Side-chain swaps in a nanobody against a Pseudomonadota ATP-binding protein

The target is an ATP-binding protein from Pseudomonadota: MIKNSLLAFLLIPGVALADAHGGAAVGTFDIDGQRVLVNAAQMTLYTFDKDDGATSSCYDGCAGSWPPVLAEAGAALPEGFALTERRDGTRQVTYNGQPLYLWAGDSAPGEMTGDGVGGVWHVAKP

The starting nanobody, numbered sequentially like the target, is: QVQLQESGGGLVQPGGSLRLSCAASGTNSFVGSAGWYRQAPGKERELVASINIFDITTYAESVEGRFTISRDNVKNTLYLQMNSLKPEDTAMYYCRDDDTESWGQGTQVTVSS

In silico complex, binder last:
Amino acid sequence: MIKNSLLAFLLIPGVALADAHGGAAVGTFDIDGQRVLVNAAQMTLYTFDKDDGATSSCYDGCAGSWPPVLAEAGAALPEGFALTERRDGTRQVTYNGQPLYLWAGDSAPGEMTGDGVGGVWHVAKP
Amino acid sequence: QVQLQESGGGLVQPGGSLRLSCAASGTNSFVGSAGWYRQAPGKERELVASINIFDITTYAESVEGRFTISRDNVKNTLYLQMNSLKPEDTAMYYCRDDDTESWGQGTQVTVSS
Repeated sequence: MIKNSLLAFLLIPGVALADAHGGAAVGTFDIDGQRVLVNAAQMTLYTFDKDDGATSSCYDGCAGSWPPVLAEAGAALPEGFALTERRDGTRQVTYNGQPLYLWAGDSAPGEMTGDGVGGVWHVAKP
Repeated sequence: QVQLQESGGGLVQPGGSLRLSCAASGTNSFVGSAGWYRQAPGKERELVASINIFDITTYAESVEGRFTISRDNVKNTLYLQMNSLKPEDTAMYYCRDDDTESWGQGTQVTVSS
């Protein structure tokens, strides 16, 4: 009888939905002998010098190049990580009060090609 | 402390051409999103041309087909080639680096017969 198996698969709580809707995981990883902050895909994270404390200054074209690292309210975050609210109500992950970003120019884990861009973008380090 | 400096403006007759340059003082500038804007006296600053990290370009309708934005990441320079200039193109032209939230001080372009 396949009827109950199909419903049980669709009703298995959280496995498919959590994978599809889970918040971003963040942490540290060693790249070239340096500990850096990464997301769940091990993509390098960055800070922006023109941010005002935990308040992001990076929107529009900036955010297109440097997507903010987002997480859901109540996401479990490692020590040192927190959330700040963006103007659109989404929540951006911070580390030690600094908003975190990806760099669209990195195409694979371990790349840090955003470091030093414009003199104001830096690889985030613990 | 990132500074942008435009150059290449000037006086030109209708139908002429100019090439604007915007040099950045910082390293690795203009690798992401950037653009050229212009402002005529008494008017709001308007987007003229933009380029994103994937080299996708956008132009104002009034300049499409006549202007070309480009960049040289090695020289940290953004360019605007302006062809078939019209008196309506007269304005102060500004470059912007969206990634650093930085503006240049502008270069004047004057197109008059």

Every structure and binding effect here is predicted by computation, not measured.

1. What does N28D/G32L do in CDR1, where N28 rests on target V117 and shares a backbone hydrogen bond with G118, while binder G32 grazes target S65 and W103? The pair is predicted to be very harmful. No reliable bound model emerges, so neither swap can be singled out, and the starting design remains the running best.

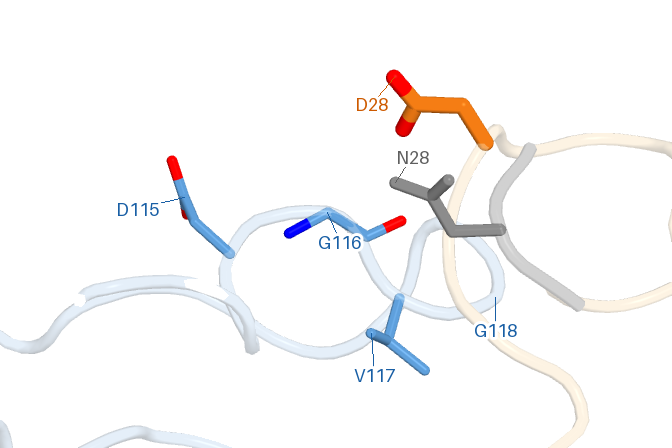
N28D is overlaid on the earlier pose near target D115 to G118, with the old side chain gray, the new one orange and target residues blue. The close-ups each come from a single predicted structure, whose polar contacts are dashed; the text follows the consensus of the predictions, so the two can differ.

2. How does I53V/E101Y fare, given that I53 in CDR2 contacts target W103 and A104, and E101 in CDR3 contacts target F48? It is expected to enhance affinity greatly and becomes the running best. V53 keeps both contacts and adds target S65. Y101 lies against target F48 and C62 and hydrogen-bonds to the backbone of S57 and Y59, although binder S102 loses its hydrogen bond to target K50. Tyrosine's ring and hydroxyl plausibly suit this site, but this step alone cannot divide the credit.

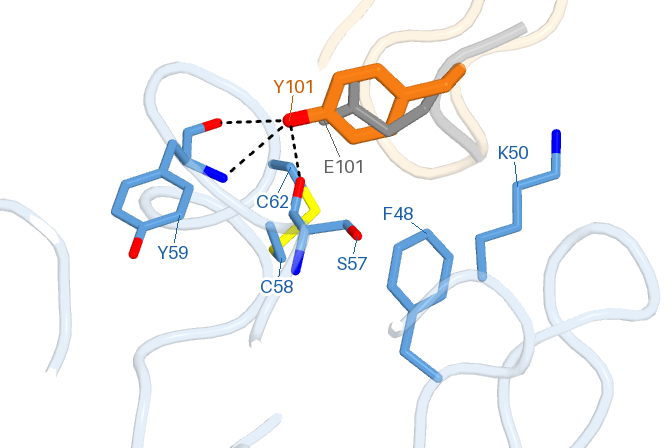
E101Y is shown among target F48, S57, Y59 and C62.

3. What follows from V53I, which restores isoleucine where valine meets target S65, W103 and A104? The swap is predicted to be neutral, and V53 stays. I53 touches only target W103 and A104, so the S65 contact seems dispensable. This points to E101Y as the source of the gain in step 2.

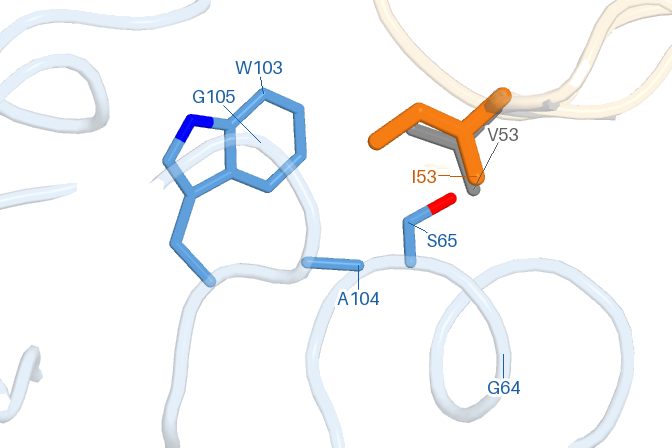
V53I is shown beside target S65, W103 and A104.

4. Binder D98 in CDR3 sits against target G61, so what comes of D98Y? It is predicted to be strongly deleterious and is dropped. Y98 still meets target G61, and binder S33 even gains a hydrogen bond to target S65, so the contacts do not explain the loss.

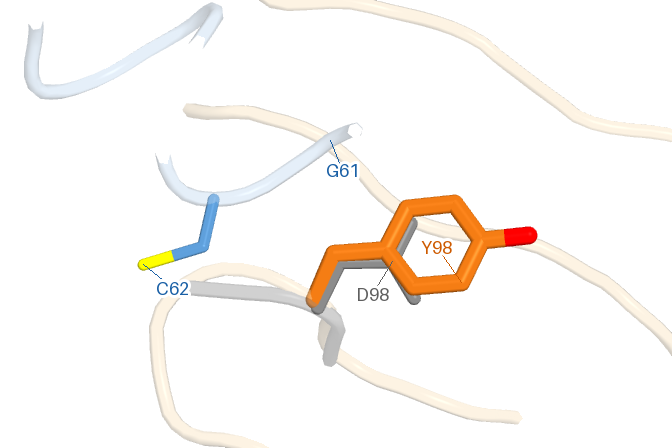
D98Y appears with target G61 and C62.

5. What is the effect of N28F/Y101E, with N28 lying along target V117 and G118, and Y101 engaging target F48, S57, Y59 and C62? The combination is expected to reduce affinity sharply and is not kept. F28 preserves the old contacts and adds target G116, whereas E101 only brushes its surroundings. Losing tyrosine's packing and hydrogen bonds is the likelier cause, though N28F is not tested alone.

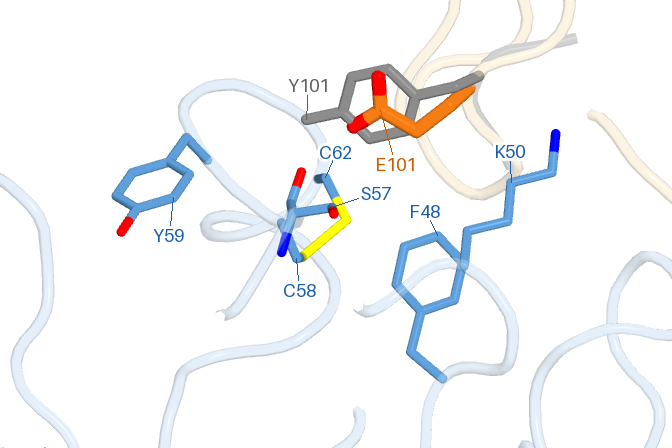
Y101E is shown near target F48, S57, Y59 and C62.

6. How does V53L/S102Q compare, when V53 touches target S65, W103 and A104, and S102 in CDR3 scarcely reaches target K50? It is predicted to be harmless but no improvement, so the running best stands. L53 contacts target W103 and A104, and Q102 hydrogen-bonds to target K50. Position 53 seems to accept several aliphatic side chains, and the new bond may do little more than replace one with water.

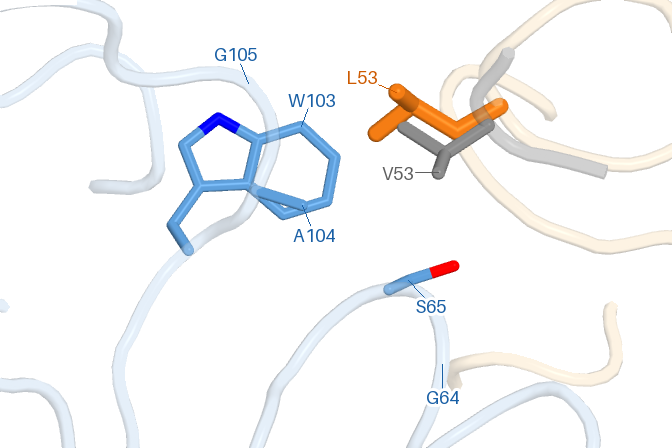
V53L appears next to target S65, W103 and A104.

7. In CDR3, T100 nestles against target G118 and V120 while its backbone hydrogen-bonds to K50, so what does T100S do? This swap is predicted to be harmful, and T100 stays. S100 retains the backbone bond but loses both packing contacts, while binder D99 gives up its hydrogen bond to target S65 and gains contact with V117. Threonine's extra methyl group probably fills a small space and steadies the loop.

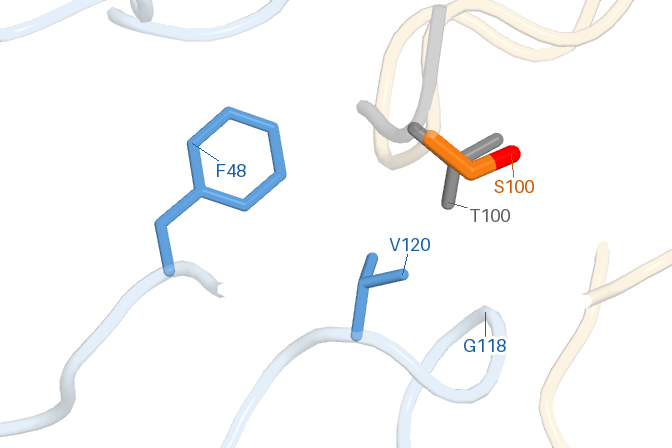
T100S is shown with target F48, G118 and V120.

8. What happens with D99I, at a CDR3 residue that hydrogen-bonds to target S65 and W66, leans on W66 and bonds through its backbone to W121? It is expected to reduce affinity severely and is discarded. The variant cannot be placed on the target with confidence. A likely reason is that isoleucine cannot accept the hydrogen bonds that the carboxylate does.

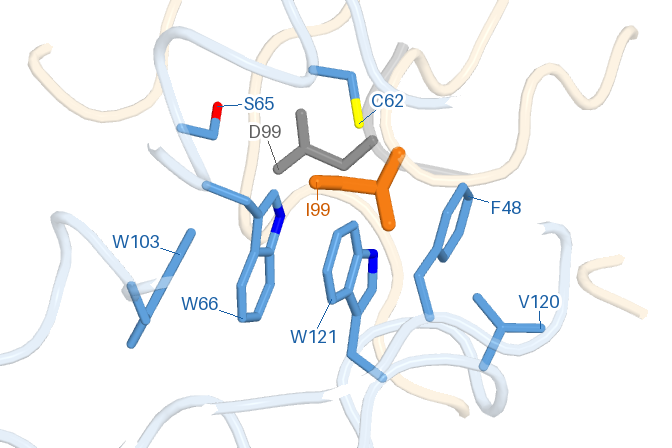
D99I is overlaid on the earlier pose among target S65, W66 and W121.

9. What does N28K bring to the CDR1 position that touches target V117 and pairs backbone to backbone with G118? It is predicted to be beneficial and joins the running best. K28 keeps those contacts and adds hydrogen bonds to the backbone of target T113 and D115, while binder T27 now meets target G118. Lysine's length probably carries its amino group to carbonyls that asparagine reaches less easily.

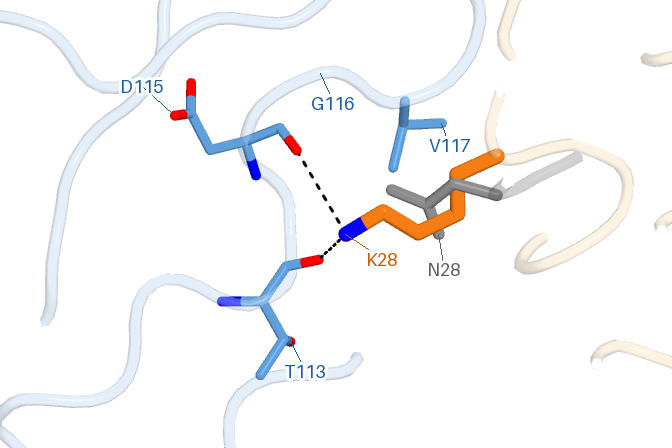
N28K appears alongside target T113, D115, G116 and V117.

10. How does Y101E fare alone, replacing the tyrosine that contacts target F48 and C62 and bonds to the backbone of S57 and Y59? It is predicted to be highly deleterious, so Y101 stays. E101 holds only the contact with target F48. Glutamate lacks the ring and cannot donate a hydrogen bond to a backbone carbonyl, which probably accounts for the loss and supports the reading of steps 2 and 5.

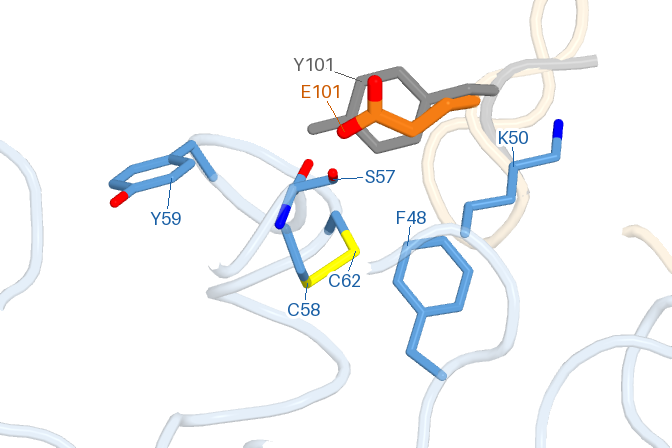
Y101E is drawn with target F48, S57, Y59 and C62.

11. What results from V53E/D99L, where V53 rests on target W103 and A104, and D99 bonds to target S65, W66 and W121? Together the swaps are predicted to be very harmful, and neither is kept. There is no dependable model of the complex. Leucine would remove the side-chain hydrogen bonds at 99 and glutamate would bring charge to a nonpolar patch, so either could contribute.

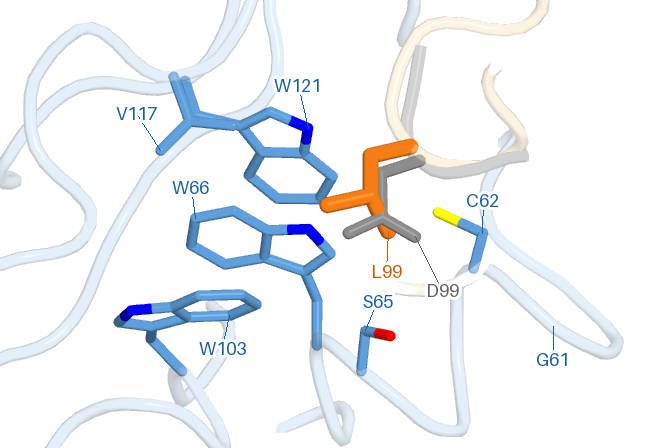
D99L is shown amid target S65, W66 and W121.

12. What about K28N/Y101F, given that K28 bonds to the target backbone at T113, D115 and G118, and Y101 does so at S57 and Y59? The pair is expected to reduce affinity and is set aside. N28 loses the bond to target T113, and F101 contacts target F48, K50, S57 and C62 without hydrogen bonds. Contact with target G118 is lost by binder T27 and gained by T100, and binder D99 stops leaning on target W66. Undoing step 9 could explain the decline by itself, so the worth of the tyrosine hydroxyl remains uncertain.

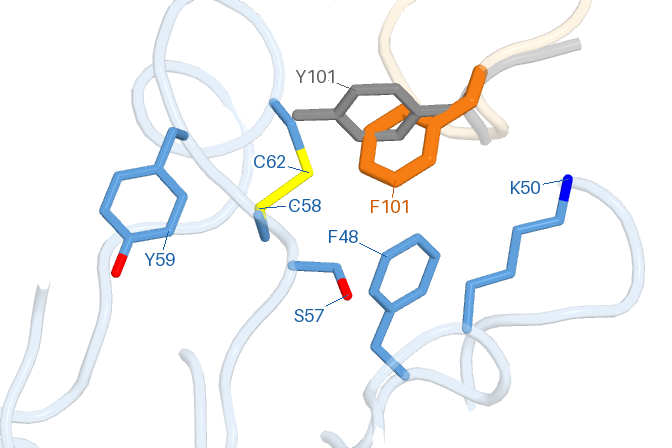
Y101F appears among target F48, K50, S57, Y59 and C62.

13. V31 in CDR1 lies against target W103 and V117, so what does V31D do? It is predicted to be strongly deleterious, and V31 is retained. D31 touches target W103 but not V117, and binder K28 loses its bond to target D115. Placing a carboxylate beside these hydrophobic side chains probably costs it favorable contact with water.

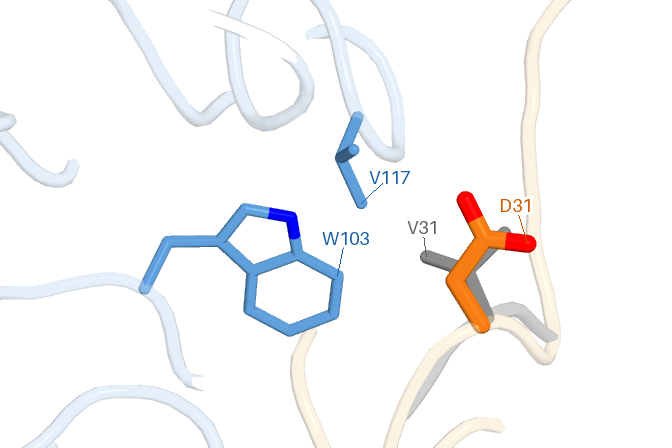
V31D is shown with target W103 and V117.

14. How does T27I/D99F turn out, with T27 in CDR1 touching target G118, and D99 bonded to target S65, W66 and W121? It is expected to reduce affinity greatly and is not carried forward. No trustworthy bound arrangement is found. A bulky nonpolar ring at 99 is the natural suspect after step 8, but the share due to T27I is unknown.

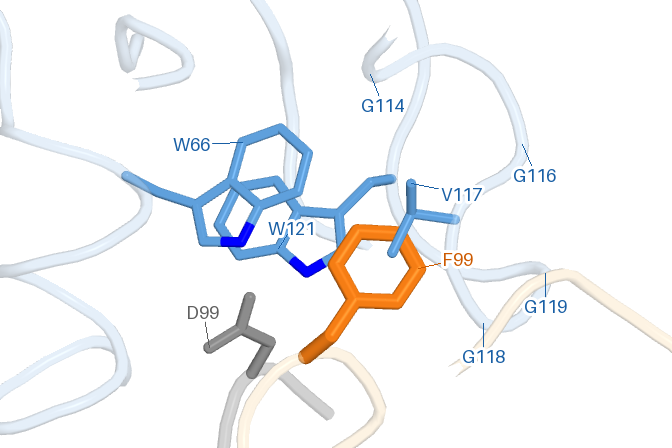
D99F is overlaid on the earlier pose near target W66, V117, G118 and W121.

15. What does V53E do by itself, where valine contacts target W103 and A104? It is predicted to be very harmful, leaving the running best unchanged. E53 leaves both partners and meets only target S65. Since valine, isoleucine and leucine all appear acceptable, this patch probably needs nonpolar character more than an exact shape.

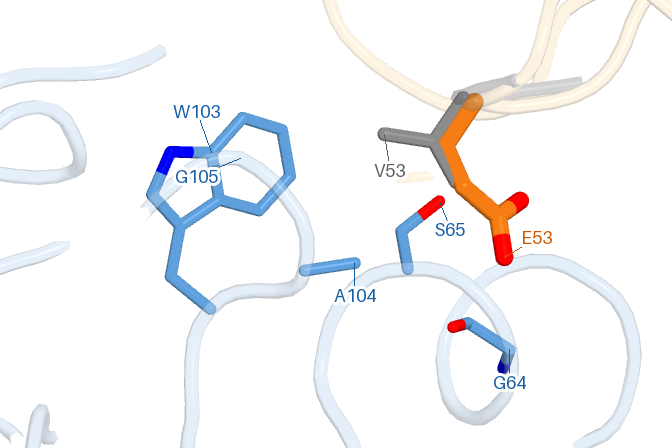
V53E appears beside target S65, W103 and A104.

16. S33 in CDR1 contacts target G61 and hydrogen-bonds through its backbone to S65, so what comes of S33R? The swap is predicted to be deleterious, and S33 stays. R33 makes the same contacts, which leaves the result unexplained, although arginine's bulk or charge may carry a cost.

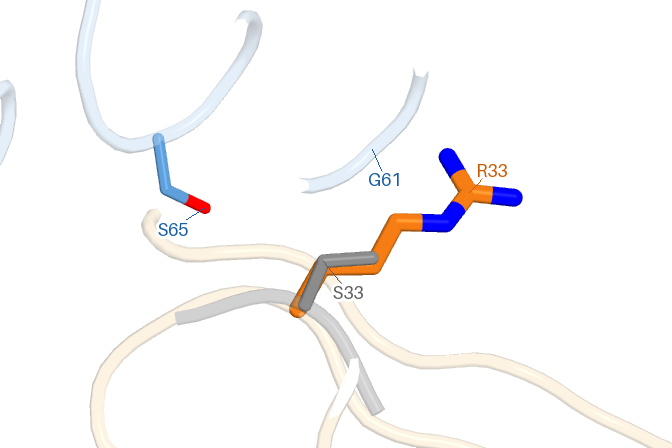
S33R is drawn with target G61 and S65.

17. What is the effect of D99A, which puts a small side chain in place of the aspartate bonded to target S65, W66 and W121? It is expected to reduce affinity steeply and is dropped. A99 keeps only the backbone bond to target W121. With small and large nonpolar replacements both faring badly, the missing carboxylate is a better explanation than crowding.

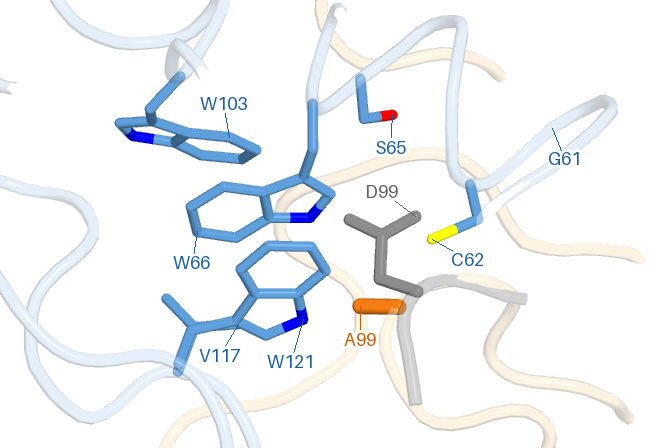
D99A is shown among target S65, W66 and W121.

18. How does V31W fare, where valine touches target W103 and V117? It is predicted to be harmful and is not adopted. W31 finds no lasting contact, and binder V53 loses target W103. Binder V2 gains a backbone bond to target G118, and binder K28 and F30 reach target G116 and W103 respectively, apparently without making up the loss. Tryptophan is probably too large for the space that valine fills.

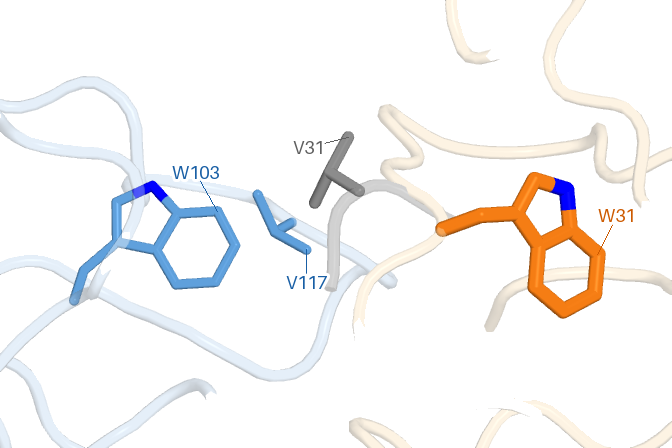
V31W appears with target W103 and V117.

The best design overall carries N28K/I53V/E101Y, which is expected to enhance affinity greatly over the start and gives a confidently modelled interface. Its sequence is: QVQLQESGGGLVQPGGSLRLSCAASGTKSFVGSAGWYRQAPGKERELVASINVFDITTYAESVEGRFTISRDNVKNTLYLQMNSLKPEDTAMYYCRDDDTYSWGQGTQVTVSS

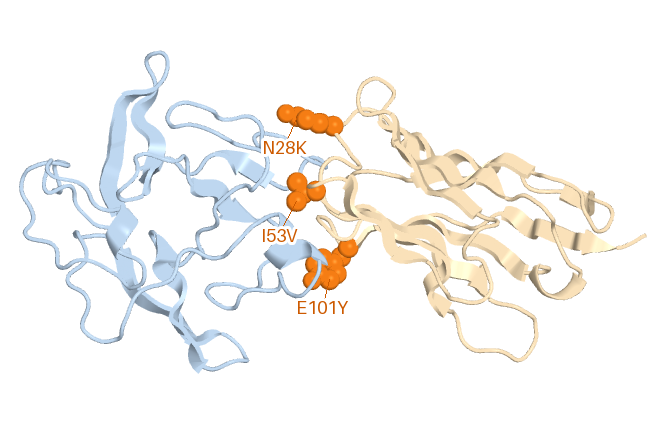
The final complex shows the target in pale blue and the binder in pale orange, with the N28K/I53V/E101Y side chains as orange spheres.

The predictions favor a binder anchored by CDR3, with aspartate at 99 to hydrogen-bond to target S65 and W66, threonine at 100 against target V120, and tyrosine at 101 to cover target F48 and C62 and bond to the nearby backbone. They also favor lysine at 28 to reach the target backbone at T113 and D115, and modest aliphatic side chains at 31 and 53 around target W103. They argue against nonpolar replacements at binder position 99, acidic residues at 31, 53 or 101, trimming T100 to serine, and the bulky swaps V31W, S33R and D98Y.